# A nanobody against the copper chaperone PCu(A)C

The target was the copper chaperone PCu(A)C from *Thiothrix lacustris*, possibly a single domain of it, and the binder was a 118-residue nanobody. Every structure and outcome described here was calculated by computer, so all statements about binding are predictions rather than measurements.

Target sequence: MGNVNADETKPASTAADSITIETPEVRSTPPGQMVSGAFMTLKNTSATDIELIAAQSDIAKVTEIHESGMKDGMMFMNKVEKISVPANSATELKPGSFHIMLIDLKNPLTSGEKASITLTFADNSQKTVEAAVVDVSK

Starting nanobody: QVQLQESGGGLVQAGGSLRLSCAASGSIFRIIARGWYRQAPGKEREFVAAIFFDGDTLYADSVKGRFTISRDNAKNTVYLQMNSLKPEDTAVYYCAVLVYRGSRPAYWGQGTQVTVSS

Predicted structure:
Amino acid sequence: MGNVNADETKPASTAADSITIETPEVRSTPPGQMVSGAFMTLKNTSATDIELIAAQSDIAKVTEIHESGMKDGMMFMNKVEKISVPANSATELKPGSFHIMLIDLKNPLTSGEKASITLTFADNSQKTVEAAVVDVSK
Amino acid sequence: QVQLQESGGGLVQAGGSLRLSCAASGSIFRIIARGWYRQAPGKEREFVAAIFFDGDTLYADSVKGRFTISRDNAKNTVYLQMNSLKPEDTAVYYCAVLVYRGSRPAYWGQGTQVTVSS
Repeated sequence: MGNVNADETKPASTAADSITIETPEVRSTPPGQMVSGAFMTLKNTSATDIELIAAQSDIAKVTEIHESGMKDGMMFMNKVEKISVPANSATELKPGSFHIMLIDLKNPLTSGEKASITLTFADNSQKTVEAAVVDVSK
Repeated sequence: QVQLQESGGGLVQAGGSLRLSCAASGSIFRIIARGWYRQAPGKEREFVAAIFFDGDTLYADSVKGRFTISRDNAKNTVYLQMNSLKPEDTAVYYCAVLVYRGSRPAYWGQGTQVTVSS
């Protein structure tokens, strides 16, 4: 019974397989706002550092991974090329820190809706989650 | 393409209060943060407070607990409530906005004078 021709090896895990996404949320938009953010916790259950390198969503024309903060006395929000999730650890995507930015929203976002967010990791594996649209708590 | 108009500055005695307003107009749909900066004579411009697209706020240590930033998105206006004012708060206060993304605010108002007498 000849050798299988298949290169159907399942890697022990991809980055996506090793990432658990917790509390995925997108903020609702007030009138006249065409930007929003997605927030979640990325838990890495593997012994290998994982890097998030991209995000996408069909609710926005542009989706980027961003960092916000202060530098040299100036408020900023910049695109980053990657967000690290260290081995056996977690990285929180939250306001004022790393987050997913949704730019030029196709429609206003209303609390109670859902949005699909697809994450791409450095090994090119992907994971899609449904994020709840929620109001700003404060 | 964003125009910012500050108002609410003036002269006030130490311990008093003022409320600054900044109305934004023009291409405002990509504003991701709105903030206040100030510049005292002979000093560099310094950050005071910001509010981001999601409602998150940030304050300079020197004003925490005394100043409150807020917004009215329907009026495209951001406010700075300044309480317990000190002579050290005397400065020209500038409204600023960060649009889309950037390492610094892209648009600035012309400023409003706040003077706190002892």

Residues are numbered sequentially along each chain, not by an antibody convention.

The starting design used all three CDRs and part of its framework. In CDR1, Phe29 formed a backbone hydrogen bond with the target's Met34, and Arg30 a salt bridge with its Asp104. In CDR2, Phe53 lay across target residues Val35 to Gly37, Met77 and Met101. CDR3 and the framework covered a methionine-rich stretch of the target, from Met70 to Met77, while the binder's Tyr100 and Arg101 both engaged the target's Glu64.

Each mutant was compared with the parent sequence, meaning the best design up to that point.

## F29G, L58Y and S103T

The mutant carrying F29G, L58Y and S103T was expected to be a stronger binder than the starting design. Gly29 gave up side-chain contact with the target's Met34 but kept the backbone hydrogen bond, which needs no side chain. Tyr58 covered target Gly69 as well as Met70, while position 103 remained marginal. The binder's Tyr37 also switched its hydrogen bond from the backbone of target Met75 to that of Gly73. No single mutation could be credited, and all three entered the parent sequence.

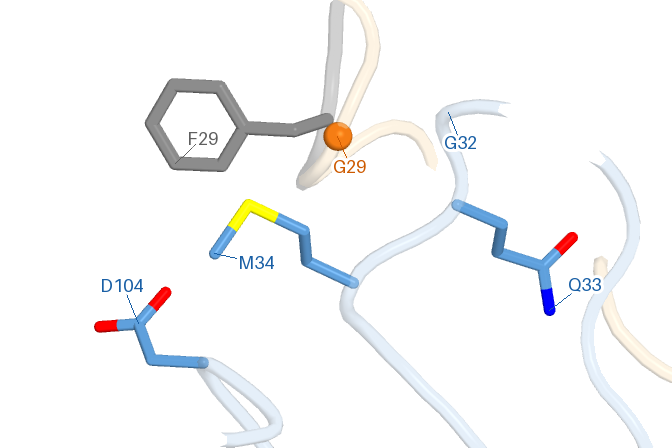
F29G beside target Gly32, Gln33, Met34 and Asp104, with the old side chain gray, the new one orange and target residues blue. Dashes in these pictures mark polar contacts in a single prediction; the discussion ignores those that don't recur across predictions.

## D56E, T57I and Y100V

With D56E, T57I and Y100V, computed binding went up. The longer Glu56 reached the target's Gly96 in addition to Pro95, and Ile57 grazed its Lys138. Val100 surrendered tyrosine's hydrogen bond to target Glu64 and its contact with His66, settling against Met101 and Ile103, nonpolar neighbors that plausibly suit a compact aliphatic group. Backbone hydrogen bonds to target Met75 and Met77 returned, from the binder's Tyr37 and Gly102 respectively. All three mutations were carried forward.

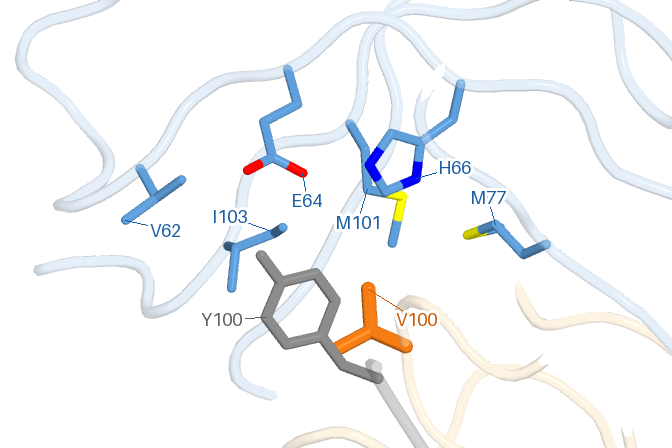
Y100V with target Glu64, His66, Met101 and Ile103.

## R34D

R34D left computed binding essentially unchanged. Arginine and aspartate alike only brushed the target's Met75, which probably explains why reversing the charge mattered so little. The parent sequence was retained.

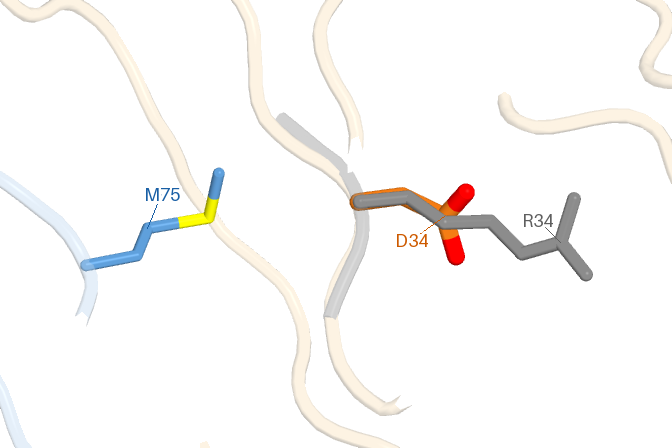
R34D near target Met75.

## F52L

The F52L mutant was expected to be a weaker binder and was set aside. In CDR2, Phe52 had spanned the target's Ser68, Gly69 and Met75, whereas leucine reached only Met75. The binder's Tyr37 and Phe47 also lost their hold on target Gly73. A flat ring can lie close against the exposed backbone at a glycine, and branched leucine apparently could not cover the same surface.

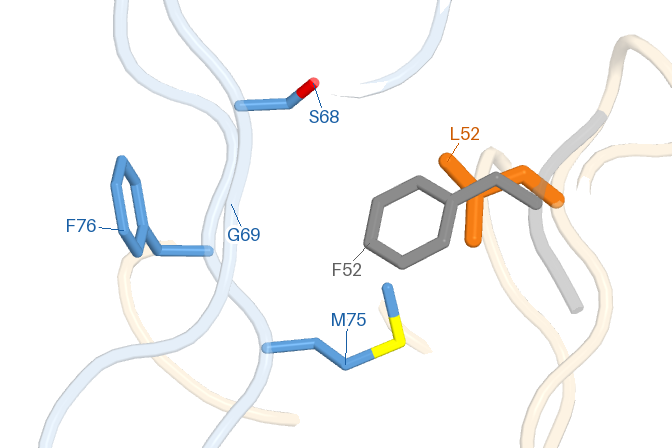
F52L with target Ser68, Gly69, Met75 and Phe76.

## R30S, R34S and R104E

Combining R30S, R34S and R104E made no appreciable difference to computed binding, and the parent sequence stood. Ser30 lost the salt bridge to target Asp104 and most of the contact with Val35, Ser34 stayed peripheral, and Glu104 drew away from target Met74. None of these arginines seemed essential, perhaps because exposed charges interact almost as well with water as with a partner.

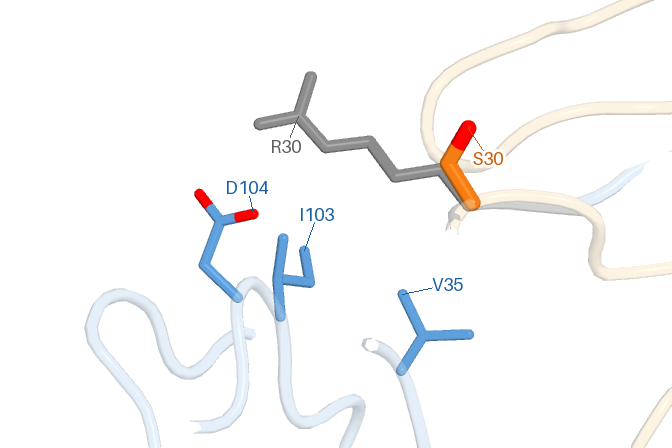
R30S with target Val35, Ile103 and Asp104.

## G29Q, F53M and V100I

Computed binding held level with G29Q, F53M and V100I, which were not kept. Gln29 preserved the backbone bond to target Met34 and added side-chain contact. The binder's Met53 shifted toward target Gln33 and Val35, leaving Gly37, Met77 and Met101, while Ile100 extended to target Val35 and His66. Either these nonpolar replacements were each tolerated, or gains and losses canceled.

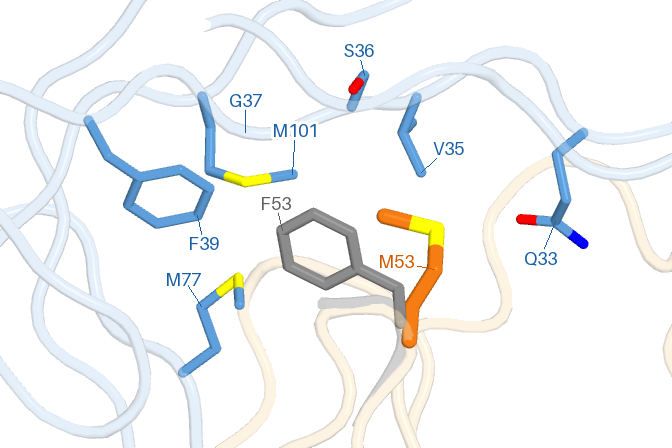
F53M with target Gln33, Val35, Ser36, Gly37, Met77 and Met101.

## R30S, R101G and T103S

The mutant with R30S, R101G and T103S was expected to bind about as well as the parent sequence, which remained in place. Ser30 and Gly101 removed the salt bridges to target Asp104 and Glu64, respectively, and Ser103 was as loosely engaged as threonine. The interface evidently depended little on these ion pairs.

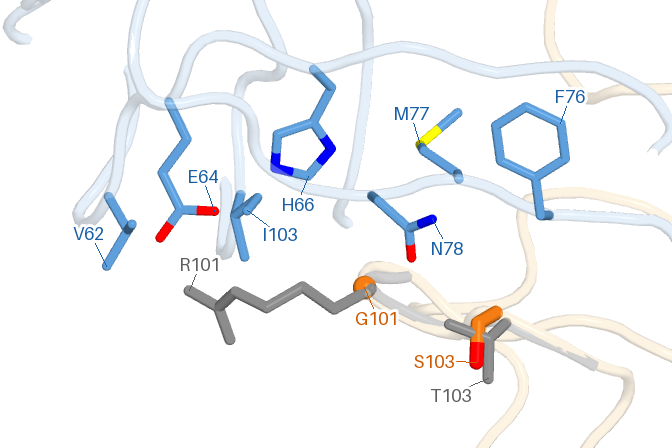
R101G and T103S with target Glu64, His66, Phe76, Met77 and Asn78.

## R101G

On its own, R101G had no clear effect on computed binding and was not adopted. The salt bridge to target Glu64 disappeared, and Gly101 formed a backbone hydrogen bond with target Met77. That bond may have compensated, although the preceding mutant had fared as well with Gly101 only skimming the target.

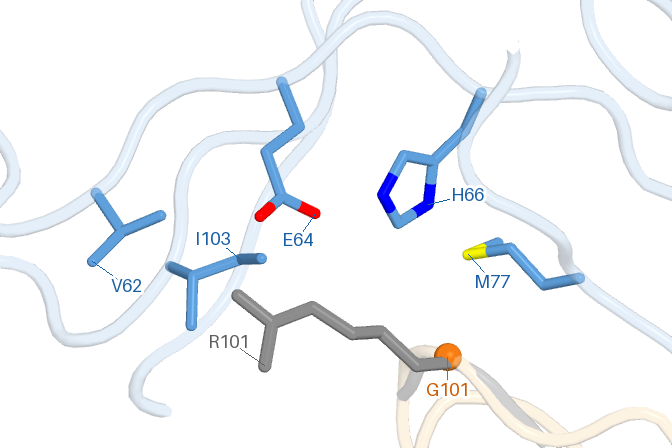
R101G with target Glu64, His66 and Met77.

## E56G, R101G and R104E

Computed binding went down with E56G, R101G and R104E, and the mutant was discarded. Gly56 lost contact with the target's Pro95 and Gly96. As before, Gly101 gave up the bridge to target Glu64, and Glu104 loosened from target Met74. Since those two mutations had been tolerated in earlier mutants, E56G was the likeliest cause, through lost surface contact or a floppier CDR2. A cumulative effect was also possible.

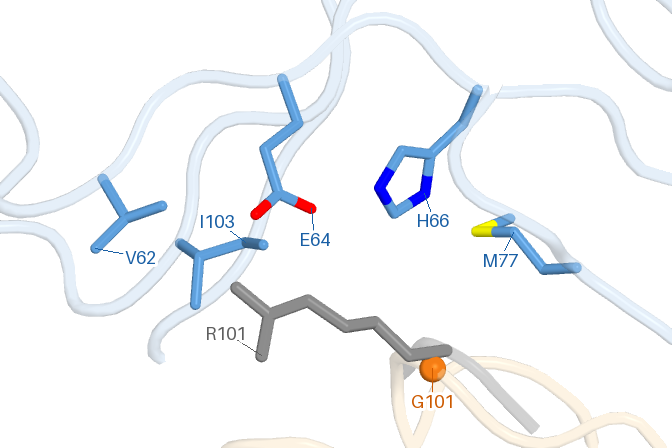
R101G with target Val62, Glu64, His66, Met77 and Ile103.

## I28H, R34F and P105W

I28H, R34F and P105W together gave a mutant expected to be a weaker binder, so the parent sequence stayed. His28 and Phe34 lost only faint contacts. In CDR3, Pro105 had rested against target Met74 and Met75, but tryptophan kept only Met75, and the binder's Tyr37 lost its hydrogen bonds to the target backbone. The bulky indole may have disturbed the fit around these methionines, though its effect was not isolated.

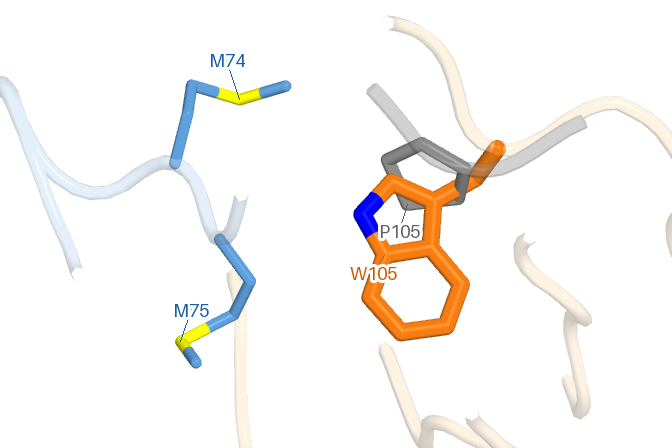
P105W with target Met74 and Met75.

## G29H, D54I and P105I

With G29H, D54I and P105I, computed binding went down sharply, and none was retained. His29 kept the backbone bond to target Met34, and Ile54 still met target Phe39 and Pro95 while adding Arg27. Ile105, however, made no lasting contact. Nearby, the binder's Gly102 lost its backbone bond to target Met77, and Arg104 left target Met74. This pattern suggested that proline's rigid ring held CDR3 in place, although burying a nonpolar residue at position 54 next to an arginine may also have contributed.

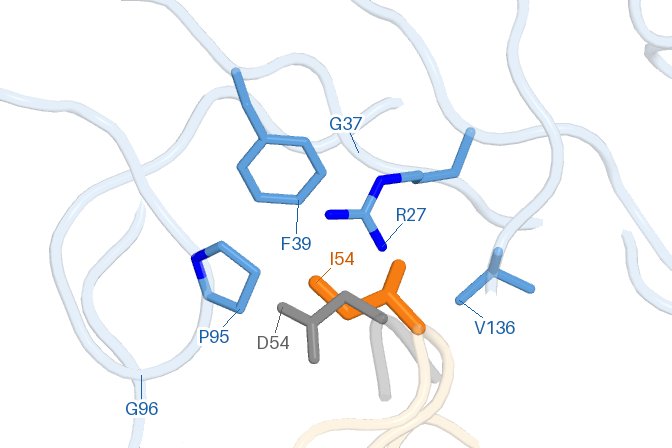
D54I with target Arg27, Phe39, Pro95 and Gly96.

## I28V, R30K and G102I

Computed binding scarcely moved with I28V, R30K and G102I, leaving the parent sequence as it was. Val28 lost a glancing contact with target Gly32, and Lys30, still long and positive, reproduced arginine's contacts with target Val35 and Asp104. Ile102 lost the backbone bond to target Met77, so that bond seemed dispensable in this setting.

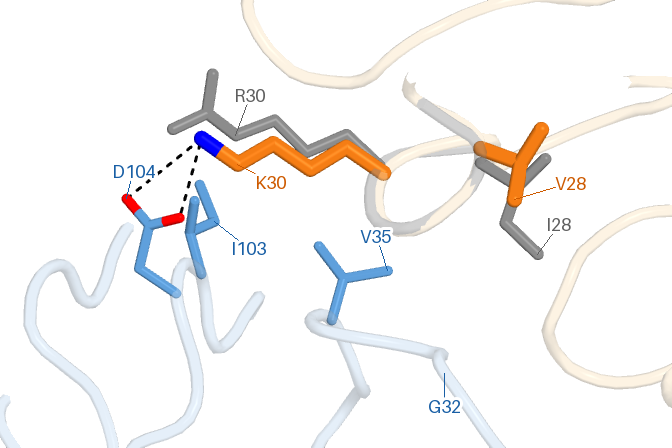
R30K and I28V with target Gly32, Val35, Ile103 and Asp104.

## V100Y

The reversion V100Y was expected to make a weaker binder, and valine was kept. Tyrosine regained its hydrogen bond to target Glu64 and its contact with His66, but lost Met101, and the binder's Gly102 no longer bonded to target Met77. This single mutation supported a role for Y100V in the earlier gain. With isoleucine also tolerated, the site appeared to prefer a branched aliphatic group to a long polar ring, even one offering a hydrogen bond.

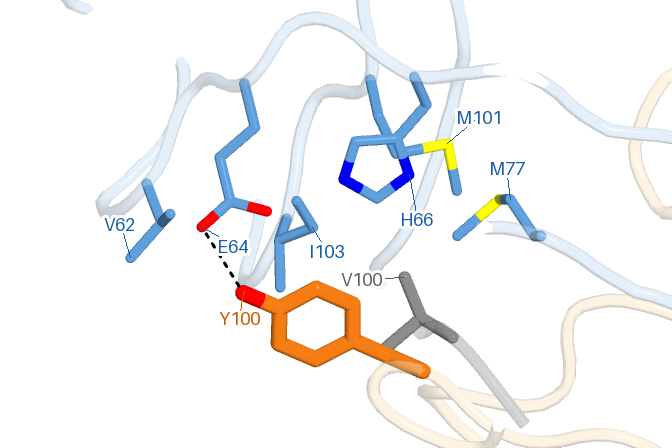
V100Y with target Glu64, His66, Met77, Met101 and Ile103.

## G35L, Y58F and V97L

G35L, Y58F and V97L brought computed binding down and were dropped. Leu35 pressed against the target's Met75, and Phe58 moved there too, abandoning Gly69 and Met70, while Leu97 made no steady contact. The binder's Phe47 and Phe52 lost target Gly73 and Ser68, respectively. Crowding around Met75 may have displaced this part of the target, but the added bulk could not be separated from the loss of tyrosine's hydroxyl.

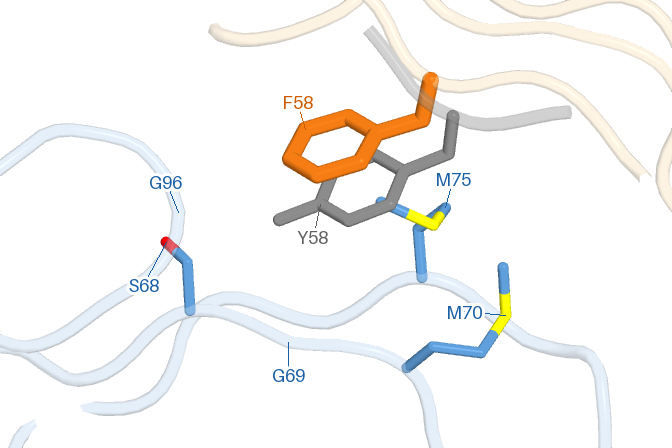
Y58F with target Ser68, Gly69, Met70 and Met75.

## R30A, D54W and G55D

The R30A, D54W and G55D mutant was expected to be neither stronger nor weaker, and it did not replace the parent sequence. Ala30 lost the bridge to target Asp104. Trp54 added target Met77, His99 and a backbone hydrogen bond to Arg27, while Asp55 hydrogen-bonded to target Ser137. Meanwhile, the binder's Phe53 lost target Gly37 and Met77, and Phe52 lost Met75. The new contacts may simply have replaced old ones.

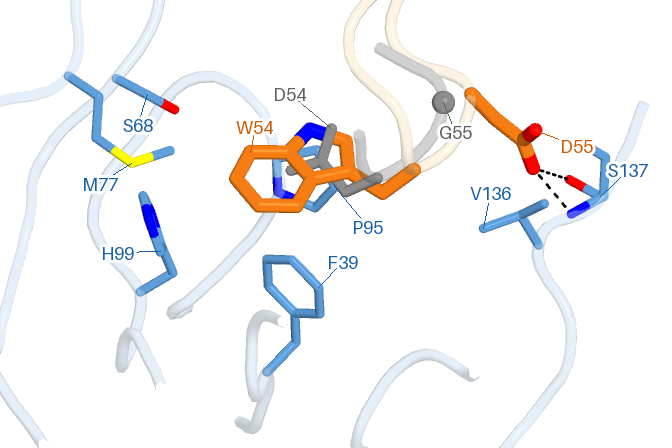
D54W and G55D with target Phe39, Met77, Pro95, His99 and Ser137.

## F53K

Computed binding went down with F53K, so phenylalanine stayed. Lysine kept contact with target Ser36 and Met101 and picked up Val35, but lost Gly37 and Met77. Methionine had lost those same contacts in a mutant that held level, so the likelier problem was a charge placed on a largely nonpolar patch with no salt-bridge partner.

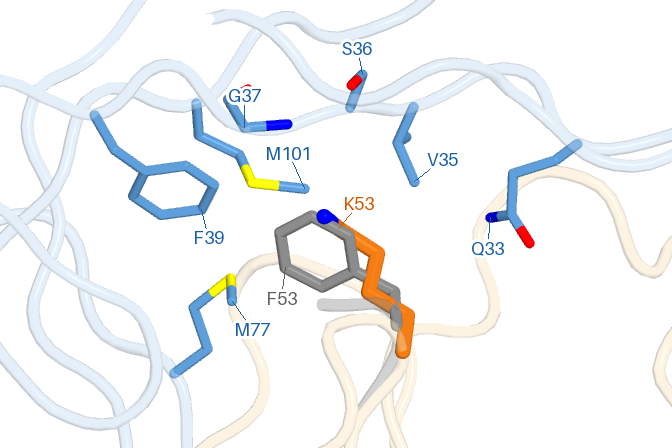
F53K with target Val35, Ser36, Gly37, Met77 and Met101.

## I32V

The I32V mutant was expected to be a stronger binder and became the parent sequence. Shorter by one carbon, this CDR1 residue kept its contact with target Met77 and lost that with Val35. The contacts did not explain the gain, though relief of slight crowding is one possibility.

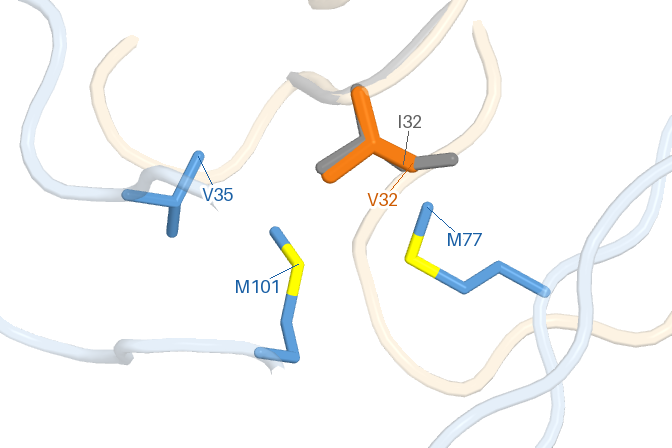
I32V with target Val35, Met77 and Met101.

## R34H

R34H left computed binding about where it was and was not taken up. Histidine, like arginine, aspartate and serine, made only fleeting contact with target Met75, consistent with a position that contributes little to recognition.

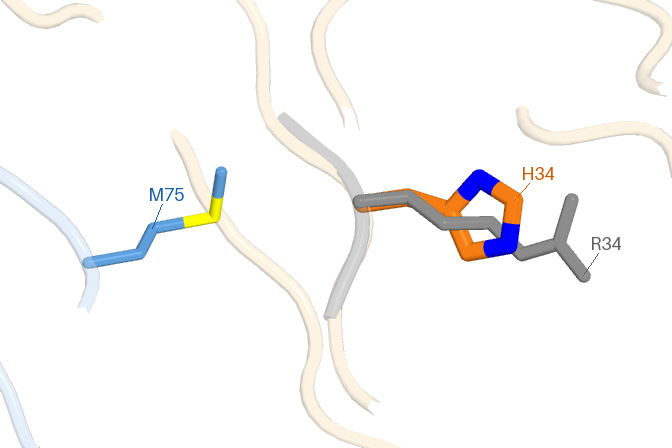
R34H near target Met75.

## What the target wants from a binder

The best design overall carried F29G, I32V, D56E, T57I, L58Y, Y100V and S103T. It was expected to be a far stronger binder than the starting design, and its interface was modelled with confidence.

Final nanobody: QVQLQESGGGLVQAGGSLRLSCAASGSIGRIVARGWYRQAPGKEREFVAAIFFDGEIYYADSVKGRFTISRDNAKNTVYLQMNSLKPEDTAVYYCAVLVVRGTRPAYWGQGTQVTVSS

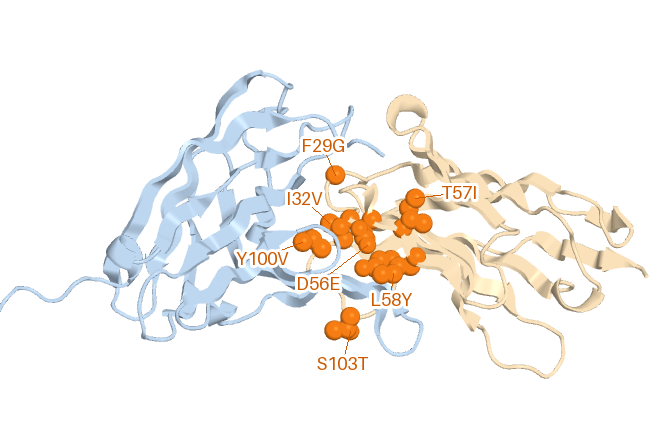
The final complex, with the target pale blue, the binder pale orange and side chains that differ from the start shown as orange spheres.

The predictions favored a close, mostly nonpolar fit to the target's methionine-rich strands and the neighboring patch around Met101 and Ile103. On the binder, single mutations gave the clearest preferences: an aromatic ring at position 52 over target Ser68, Gly69 and Met75, an uncharged hydrophobic residue at 53, valine rather than tyrosine at 100, and valine rather than isoleucine at 32. Combined mutations suggested keeping Pro105 against target Met74 and Met75, Tyr58 against Gly69 and Met70, and a side chain such as glutamate at 56 against Pro95. Framework residues Tyr37 and Phe47 also lined the interface but were never varied.

The predictions gave little weight to the salt bridges from binder positions 30 and 101, or to the side chain at 34. They argued against a charge at 53, a smaller residue at 52 and, less certainly, replacing Pro105 or crowding the target's Met75. Extra contacts or hydrogen bonds did not by themselves raise computed binding.